The target is glutaredoxin from the Terrabacteria group.

Target sequence: MKIEIYTTENCPYCRKAKLIFDSLSVDYNEIDVENEEQRQCMKSRAKGNYTVPQIFIGEDYIGGYDELKKLKDRGKLSKMLIE

Starting minibinder sequence: NEEEEEADEQEGGEAGRRRRLRRIFKKFRRIFAMILDILSLPDVPPRLRRQYRRLARDVQRFMRIHGNASLRVLRRARRRFKRRFLRLLDEQDQ

Predicted starting complex, target first:
């Protein structure tokens, strides 16, 4: 399963999102939106959203940090990530 | 025999076997981390909380005692732990 996180430097919520995945011992691909091509790719995949982080699990668009935290707090995230 | 160990870490049959072993042990650590994450939540019913704790202990003990088991044995055990964990998650969703 592929986990992708669009991030930039000096992004506290990006760091918080990465810590959630780290705490579950899962791997993820970090994609830096300082690259303009990647920022446009993020915008397209995130249905026009410009902010970071933007998180994708497999083919599912999760959203940003708040959406990820809600999944974790509701106990739903582990079931989505377990392979 | 450090040169043999380095060669075993390279491409090929033994290198591939080592990567598969590292990958399966990571899956055990992941299950354990996920159980601990569920146990950190406040709303887990007490009877399920006991079952999650037992599962976490069983995973940890298996890794400690049977870490040298064959890949087939490790994969089978990992599948069993995964099924137990998913069953508890489904019960919690009821």
């Amino acid at each position: 399963m592929k986990i992708e996180i669009y991030t930039t430097e000096n992004c506290p919520y990006c760091r918080k999102a990465k810590l959630i995945f780290d705490s579950l011992s899962v791997d993820y691909n970090e994609i830096d939106v300082e690259n303009e091509e990647q920022r446009q790719c993020m915008k397209s995949r995130a249905k026009g959203n410009y902010t970071v982080p933007q998180i994708f699990i497999g083919e599912d668009y999760i959203g940003g940090y708040d959406e990820l935290k809600k999944l974790k707090d509701r106990g739903k995230l582990s079931k989505m990530l377990i392979e | 025999n450090e040169e043999e160990e380095e060669a075993d870490e390279q491409e090929g049959g033994e290198a591939g076997r080592r990567r598969r072993l590292r990958r399966i042990f990571k899956k055990f650590r992941r299950i354990f981390a996920m159980i601990l994450d569920i146990l950190s939540l406040p709303d887990v019913p007490p009877r399920l909380r006991r079952q999650y704790r037992r599962l976490a202990r069983d995973v940890q003990r298996f890794m400690r005692i049977h870490g040298n088991a064959s890949l087939r044995v490790l994969r089978r055990a990992r599948r069993r732990f995964k099924r137990r964990f998913l069953r508890l998650l489904d019960e919690q969703d009821q």

Every structure and every effect on binding described here is a computed prediction, presumably a reasonable guess, and none has been measured.

Is M34L worth making in the binder? Probably, yes: a gain in binding is predicted. In helix 2, the binder's methionine lies against target S78, L81 and I82. Leucine keeps these partners and also reaches target L24, which suggests that its branched shape suits this largely hydrophobic patch. Binder K27 and R30 also gain salt bridges to target E83. This variant becomes the baseline, the design on which further edits are made.

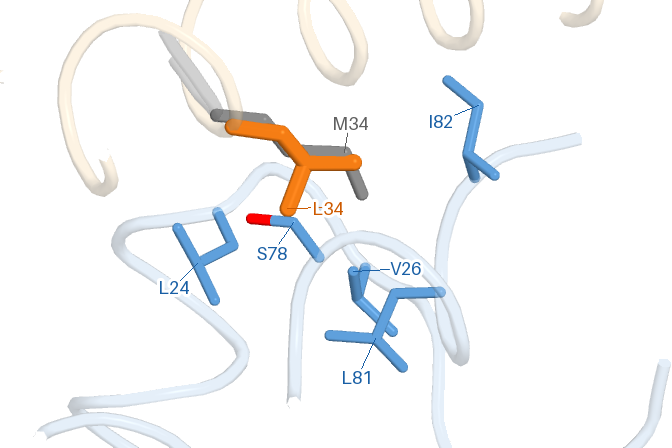
M34L beside target L24, V26, S78, L81 and I82, with the old side chain in gray, the new one in orange and target residues in blue. In every panel, a dashed line is a polar contact in that particular model; some don't hold up in repeat predictions, and the text doesn't count them.

Does L34R in the binder favour or disfavour binding? It is predicted to disfavour binding strongly. Leucine nestles among target L24, S78, L81 and I82, whereas with arginine the binder cannot be placed reliably on the target. A likely reason is the cost of burying a long, charged side chain among nonpolar ones. The baseline keeps L34.

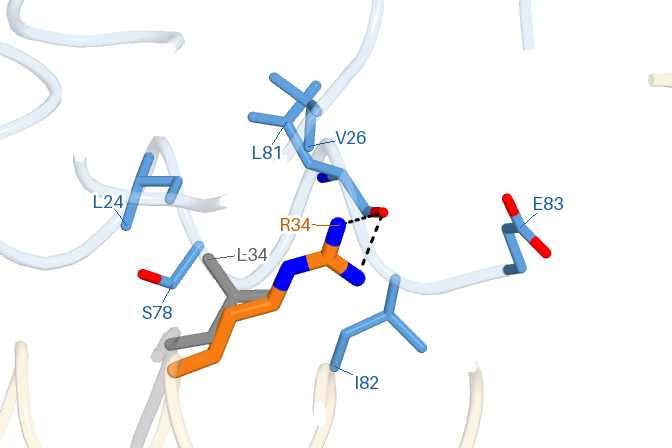
L34R with target L24, V26, S78, L81, I82 and E83.

Is the K82R variant a stronger or weaker binder than the baseline? Neither: it is predicted to be about on par. Binder K82, in helix 4, rests against target I82 and E83. Arginine does the same and adds a hydrogen bond to the backbone of E83, while binder L86 loses touch with target K79. Either long, positive side chain seems to serve, and K82 stays.

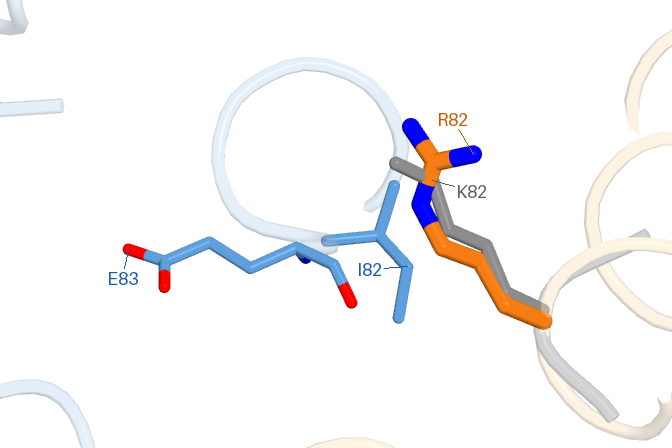
K82R with target I82 and E83.

Would the binder edit L41M be worthwhile? Probably not, since binding is predicted to fall. From its loop, the leucine touches target D73. Methionine meets target G75 instead, and binder I38 loses its contacts with target G75 and S78. The longer, unbranched chain may disturb the fit of its neighbour, despite being hydrophobic too. The edit is dropped.

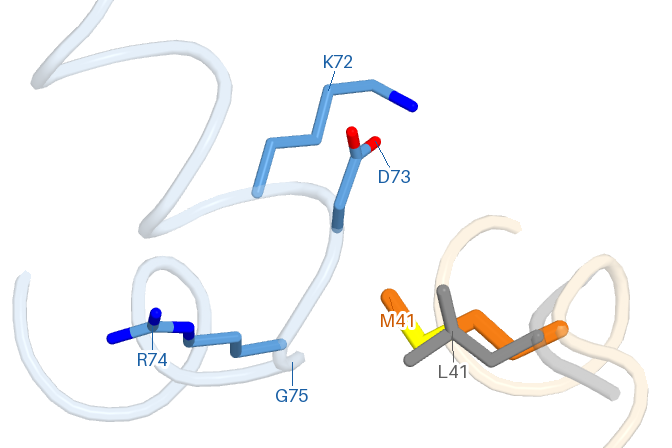
L41M with target K72, D73, R74 and G75.

Does L41Q, in the same binder loop, help or hinder binding? It is expected to hinder binding greatly. Glutamine trades the leucine's contact with target D73 for a hydrogen bond to the backbone of target K72, and binder I38 again comes away from target G75 and S78. The new polar bond apparently cannot replace the fit that leucine provides. The baseline is unchanged.

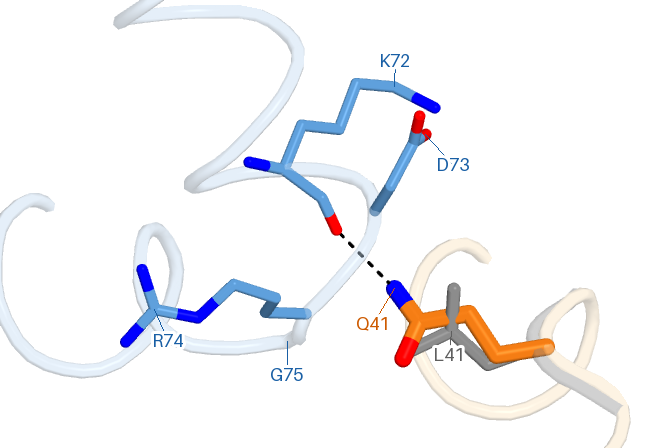
L41Q beside target K72, D73, R74 and G75.

Does L89R make a stronger or weaker binder than the baseline? A much weaker one, by prediction. Binder L89, in helix 4, leans on target K79. Arginine keeps that contact and forms hydrogen bonds with target S78 and the backbone of target G75, but the salt bridge from binder D93 to target K76 disappears, as does the contact of binder I38 with G75. An extra positive charge near the target's K76 and K79 plausibly costs more than the new bonds return. L89 stays.

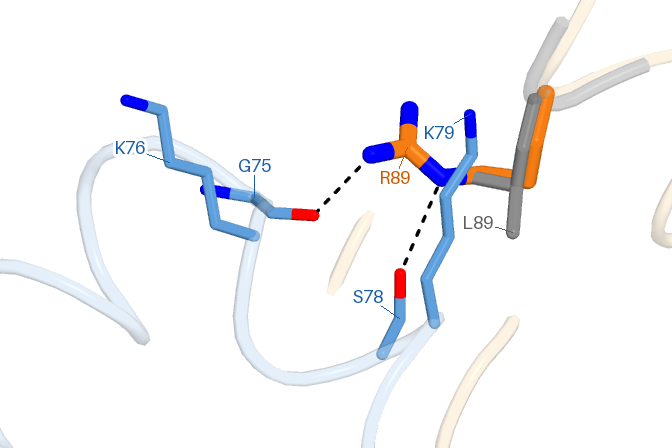
L89R with target G75, K76, S78 and K79.

Is it worth putting L41H into the binder? Probably not: a large drop in binding is predicted. Histidine retains the loop's contact with target D73 and adds hydrogen bonds to the backbones of target K72 and D73. Elsewhere, binder K27 loses its salt bridge to target E83. These contacts do not readily explain so large a drop. The baseline keeps L41.

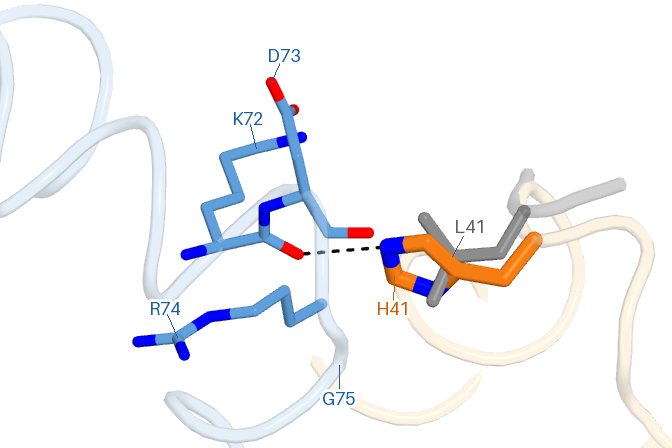
L41H with target K72, D73, R74 and G75.

Do the binder edits L34I and D37G together favour or disfavour binding? They disfavour it heavily in the prediction. In the baseline, binder L34 sits in the hydrophobic patch, while binder D37 touches target L24 and forms a salt bridge with target K72. The variant has no dependable bound arrangement. Isoleucine branches closer to the backbone and may fit differently, and glycine removes a side chain and may loosen helix 2, but the effects cannot be separated. Neither edit is kept.

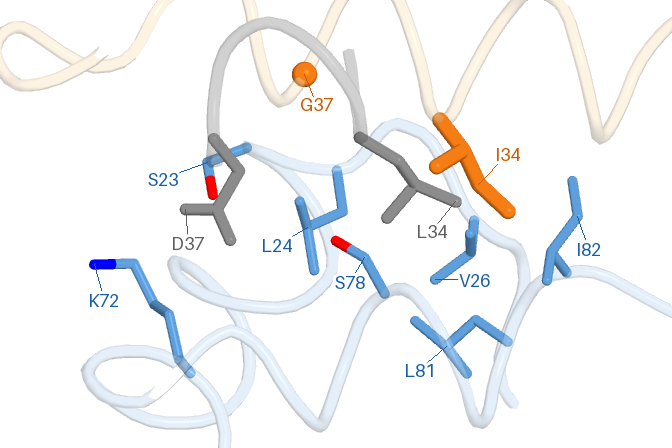
L34I and D37G with target S23, L24, V26, K72, S78, L81 and I82.

Is the R78Y variant a stronger or weaker binder than the baseline? Stronger, as modelled. Binder R78, in helix 4, lies against target E83 and donates a hydrogen bond to its backbone. Tyrosine stays against E83 without that bond. Binder N1 gains a contact with target M1, while binder K27 loses its salt bridge to E83 and binder F85 parts from target I82. A rigid ring may offer the end of the target chain a better surface, though these mixed changes leave the cause uncertain. R78Y joins M34L in the baseline.

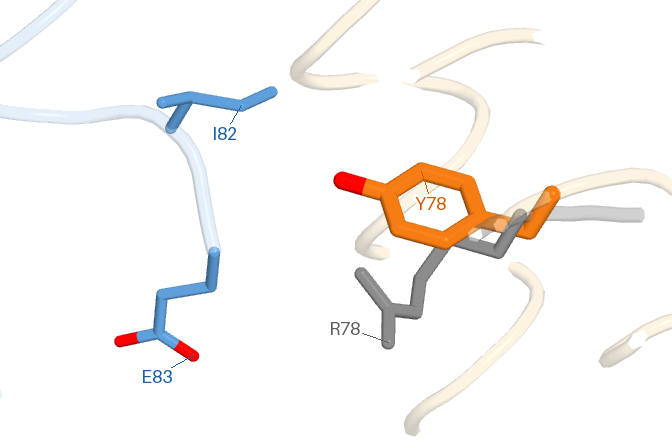
R78Y with target I82 and E83.

Is there anything to gain from R30Q in the binder? Not for binding, where little change is expected. In helix 2, the arginine forms a hydrogen bond with the backbone of target S25, touches target V26 and pairs with target E83. Glutamine gives up the salt bridge and settles against S25, preserving the backbone bond, while the backbone of binder L34 gains a hydrogen bond to target S78. The charge therefore looks dispensable. The baseline retains R30.

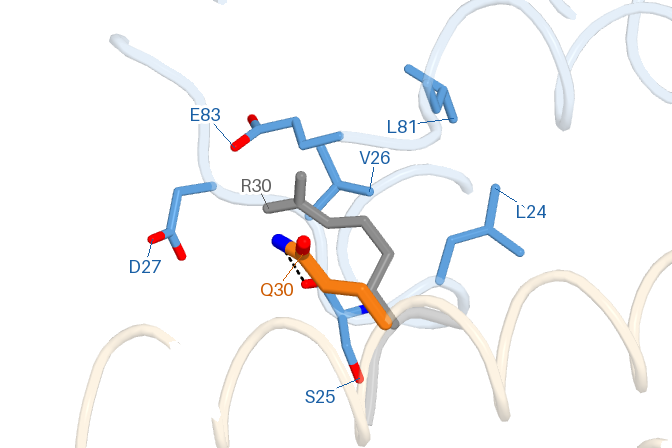
R30Q with target L24, S25, V26, D27, L81 and E83.

Does the binder edit L89Q favour or disfavour binding? It is predicted to do neither. The leucine's contact with target K79 gives way to a hydrogen bond with target S78, and binder F85 regains target I82. Since a neutral polar residue is tolerated, the trouble with L89R probably lies in arginine's charge or size rather than in the loss of leucine. The edit is not carried forward.

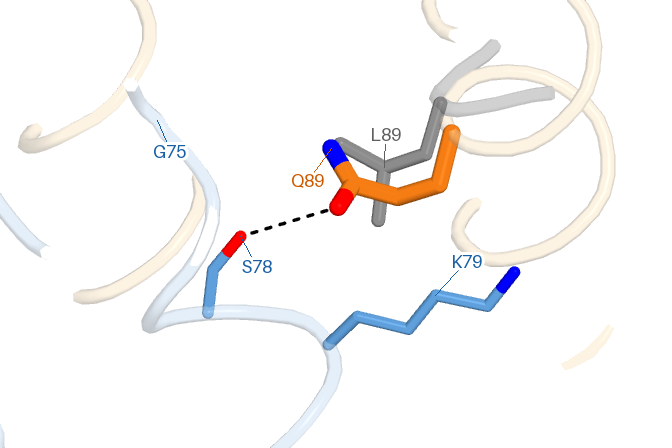
L89Q with target G75, S78 and K79.

Does K26N leave the binder stronger or weaker than the baseline? Neither, as its computed binding is much the same. Binder K26, in helix 2, forms a salt bridge with target D27, whereas the shorter asparagine makes no lasting contact with the target. That bridge seems to add little, perhaps because water competes well for both charges. K26 remains.

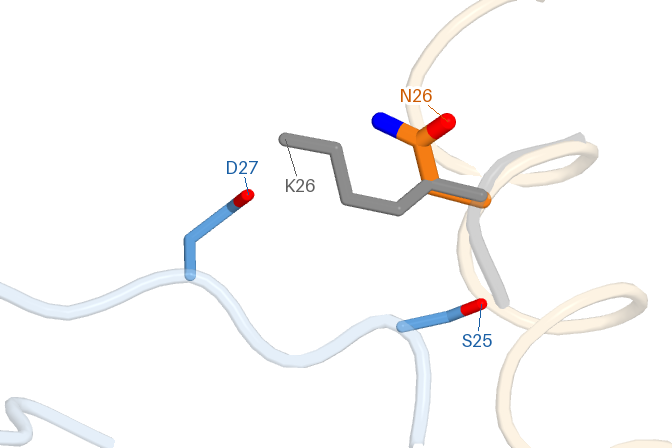
K26N with target S25 and D27.

Would R30L be a useful edit to the binder? Probably not: binding is expected to weaken. Leucine only grazes target L24, V26 and L81, and it loses both the hydrogen bond to the backbone of target S25 and the salt bridge to target E83. Binder K26 and D37 also lose some contact with target D27 and K72, respectively. Glutamine at this position lacks the salt bridge too, yet holds level, so the backbone bond is the likelier thing to matter. R30 stays.

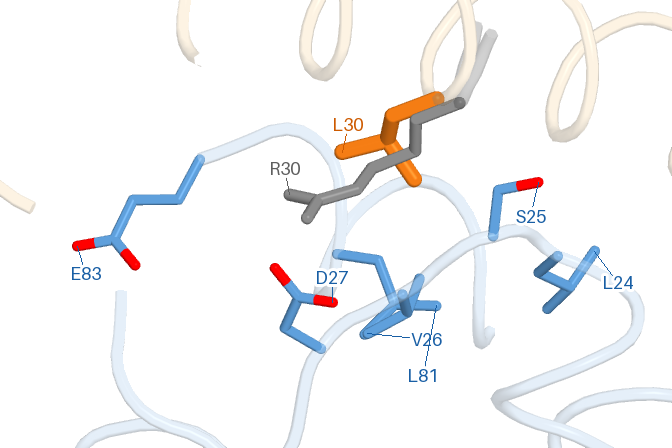
R30L with target L24, S25, V26, D27, L81 and E83.

Does combining K26N and K82P in the binder help or hinder binding? It is predicted to hinder binding severely. The baseline's lysines reach target D27 from position 26 and target I82 and E83 from position 82, but the variant yields no trustworthy complex. Because K26N alone is about neutral, suspicion falls on the proline, which removes a long side chain and could kink helix 4, although it is not tested alone. Both edits are discarded.

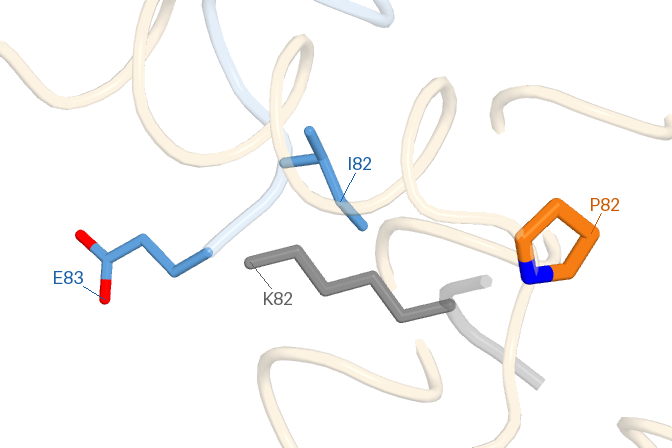
K82P, with the variant laid onto the earlier design's pose, beside target I82 and E83.

Is a variant carrying L41E and K82N a stronger or weaker binder than the baseline? Far weaker, according to the prediction. Binder L41 ordinarily touches target D73, and binder K82 lies along target I82 and E83; with both replaced, the binder's placement is unresolved. Glutamate may be repelled by D73, and asparagine may be too short to stand in for lysine. The other edits at position 41 make L41E a plausible cause, but its share is unknown. The baseline stands.

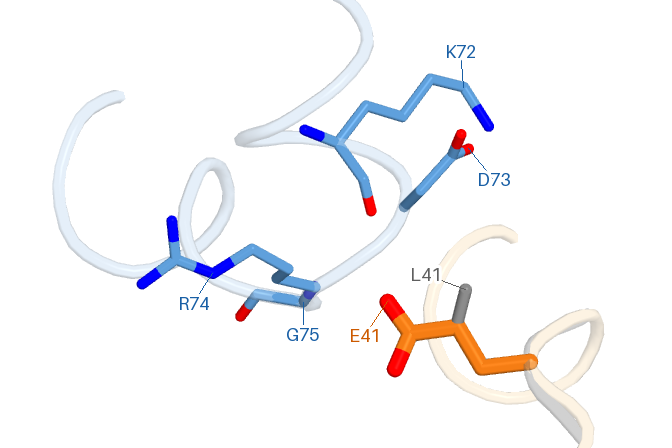
L41E, with the variant laid onto the earlier design's pose, beside target K72, D73, R74 and G75.

Are D37L and I38H worth making together in the binder? Probably, yes, as binding is predicted to improve. Both lie in helix 2. Leucine gives up the aspartate's salt bridge with target K72 but still rests on that residue and on target L24. Histidine covers target G75 and S78, as isoleucine does, and adds a hydrogen bond to S78. The gain could come from a nonpolar partner for L24, from the new bond or from both. The two edits enter the baseline together.

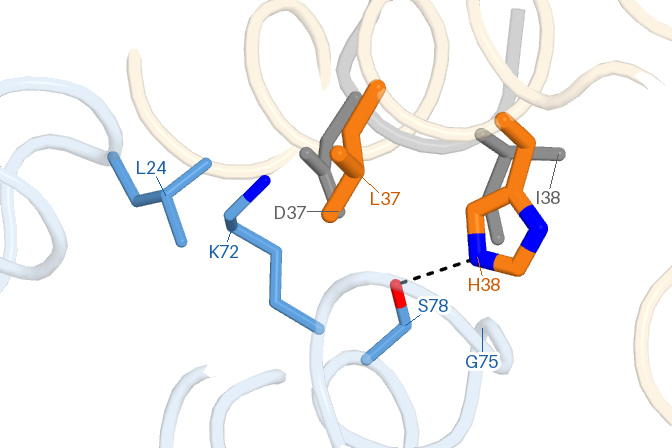
D37L and I38H with target L24, K72, G75 and S78.

Does N1S in the binder favour or disfavour binding? It does neither in the prediction. The asparagine at the start of the binder chain touches target M1, which the smaller serine only brushes. Chain ends are often mobile, so this contact may be worth little. The baseline keeps N1.

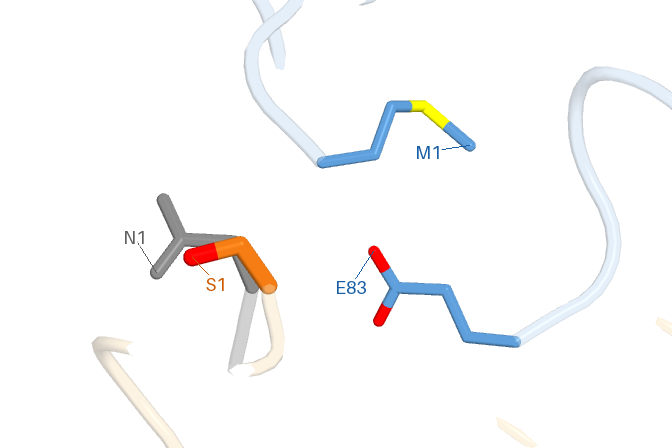
N1S with target M1 and E83.

Do N1S and H38E together give a stronger or weaker binder than the baseline? Neither: the modelled binding is comparable. This time serine keeps the contact with target M1 and adds a hydrogen bond to target E83. Glutamate loses the histidine's close fit against target G75 and S78 but preserves the hydrogen bond to S78, while binder R30 loses a bond to the backbone of target L81. With N1S neutral alone, position 38 appears to accept another hydrogen-bonding residue, though the edits could offset each other. Neither is adopted.

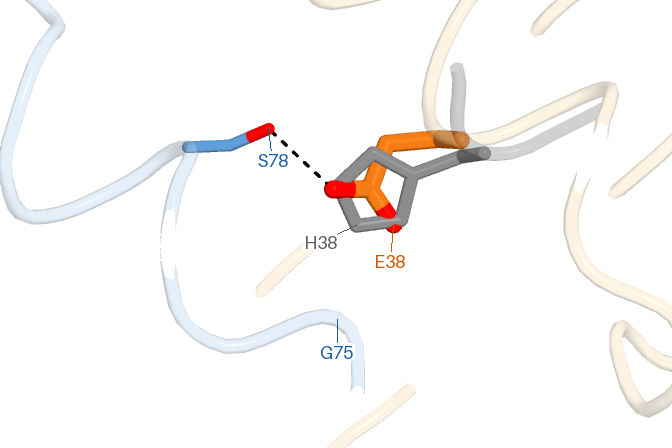
H38E with target G75 and S78.

The best design overall carries M34L, D37L, I38H and R78Y. It is predicted to bind far better than the starting design, and its interface is modelled with confidence.

Final sequence: NEEEEEADEQEGGEAGRRRRLRRIFKKFRRIFALILLHLSLPDVPPRLRRQYRRLARDVQRFMRIHGNASLRVLRRAYRRFKRRFLRLLDEQDQ

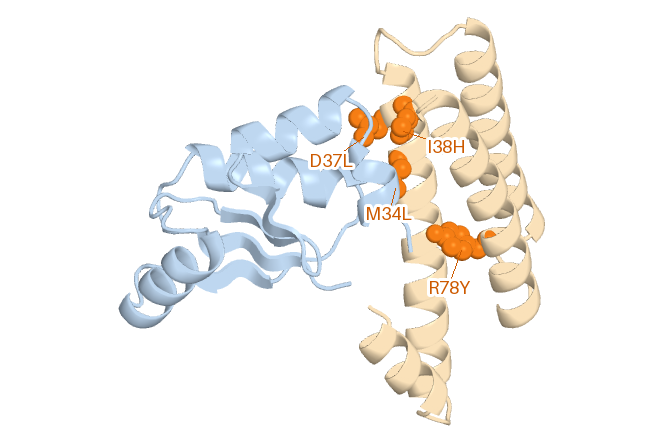
The whole final complex, with the target in pale blue, the binder in pale orange and the side chains that differ from the start as orange spheres.

The predictions favour a binder whose helix 2 covers the target's patch around L24, S78 and I82. Leucine is the preferred residue tried at binder position 34, and leucine at 37 does well when paired with a residue at 38 that can form a hydrogen bond with target S78. Binder position 30 appears to need a donor for the backbone of target S25, either arginine or glutamine, and loop position 41 favours leucine against target D73. In the binder's helix 4, the predictions favour tyrosine at 78 and lysine or arginine at 82, both beside the end of the target chain, with leucine or glutamine at 89. Binder positions 1 and 26 seem to matter little.

The same predictions argue against arginine at binder positions 34 and 89, leucine at 30 and every tested replacement of L41. Glycine or proline within the contacting helices also looks risky, though each appears only alongside another edit. Extra hydrogen bonds are no guarantee of a predicted gain, and they seem most useful where the surrounding fit and charge pairing suit the target.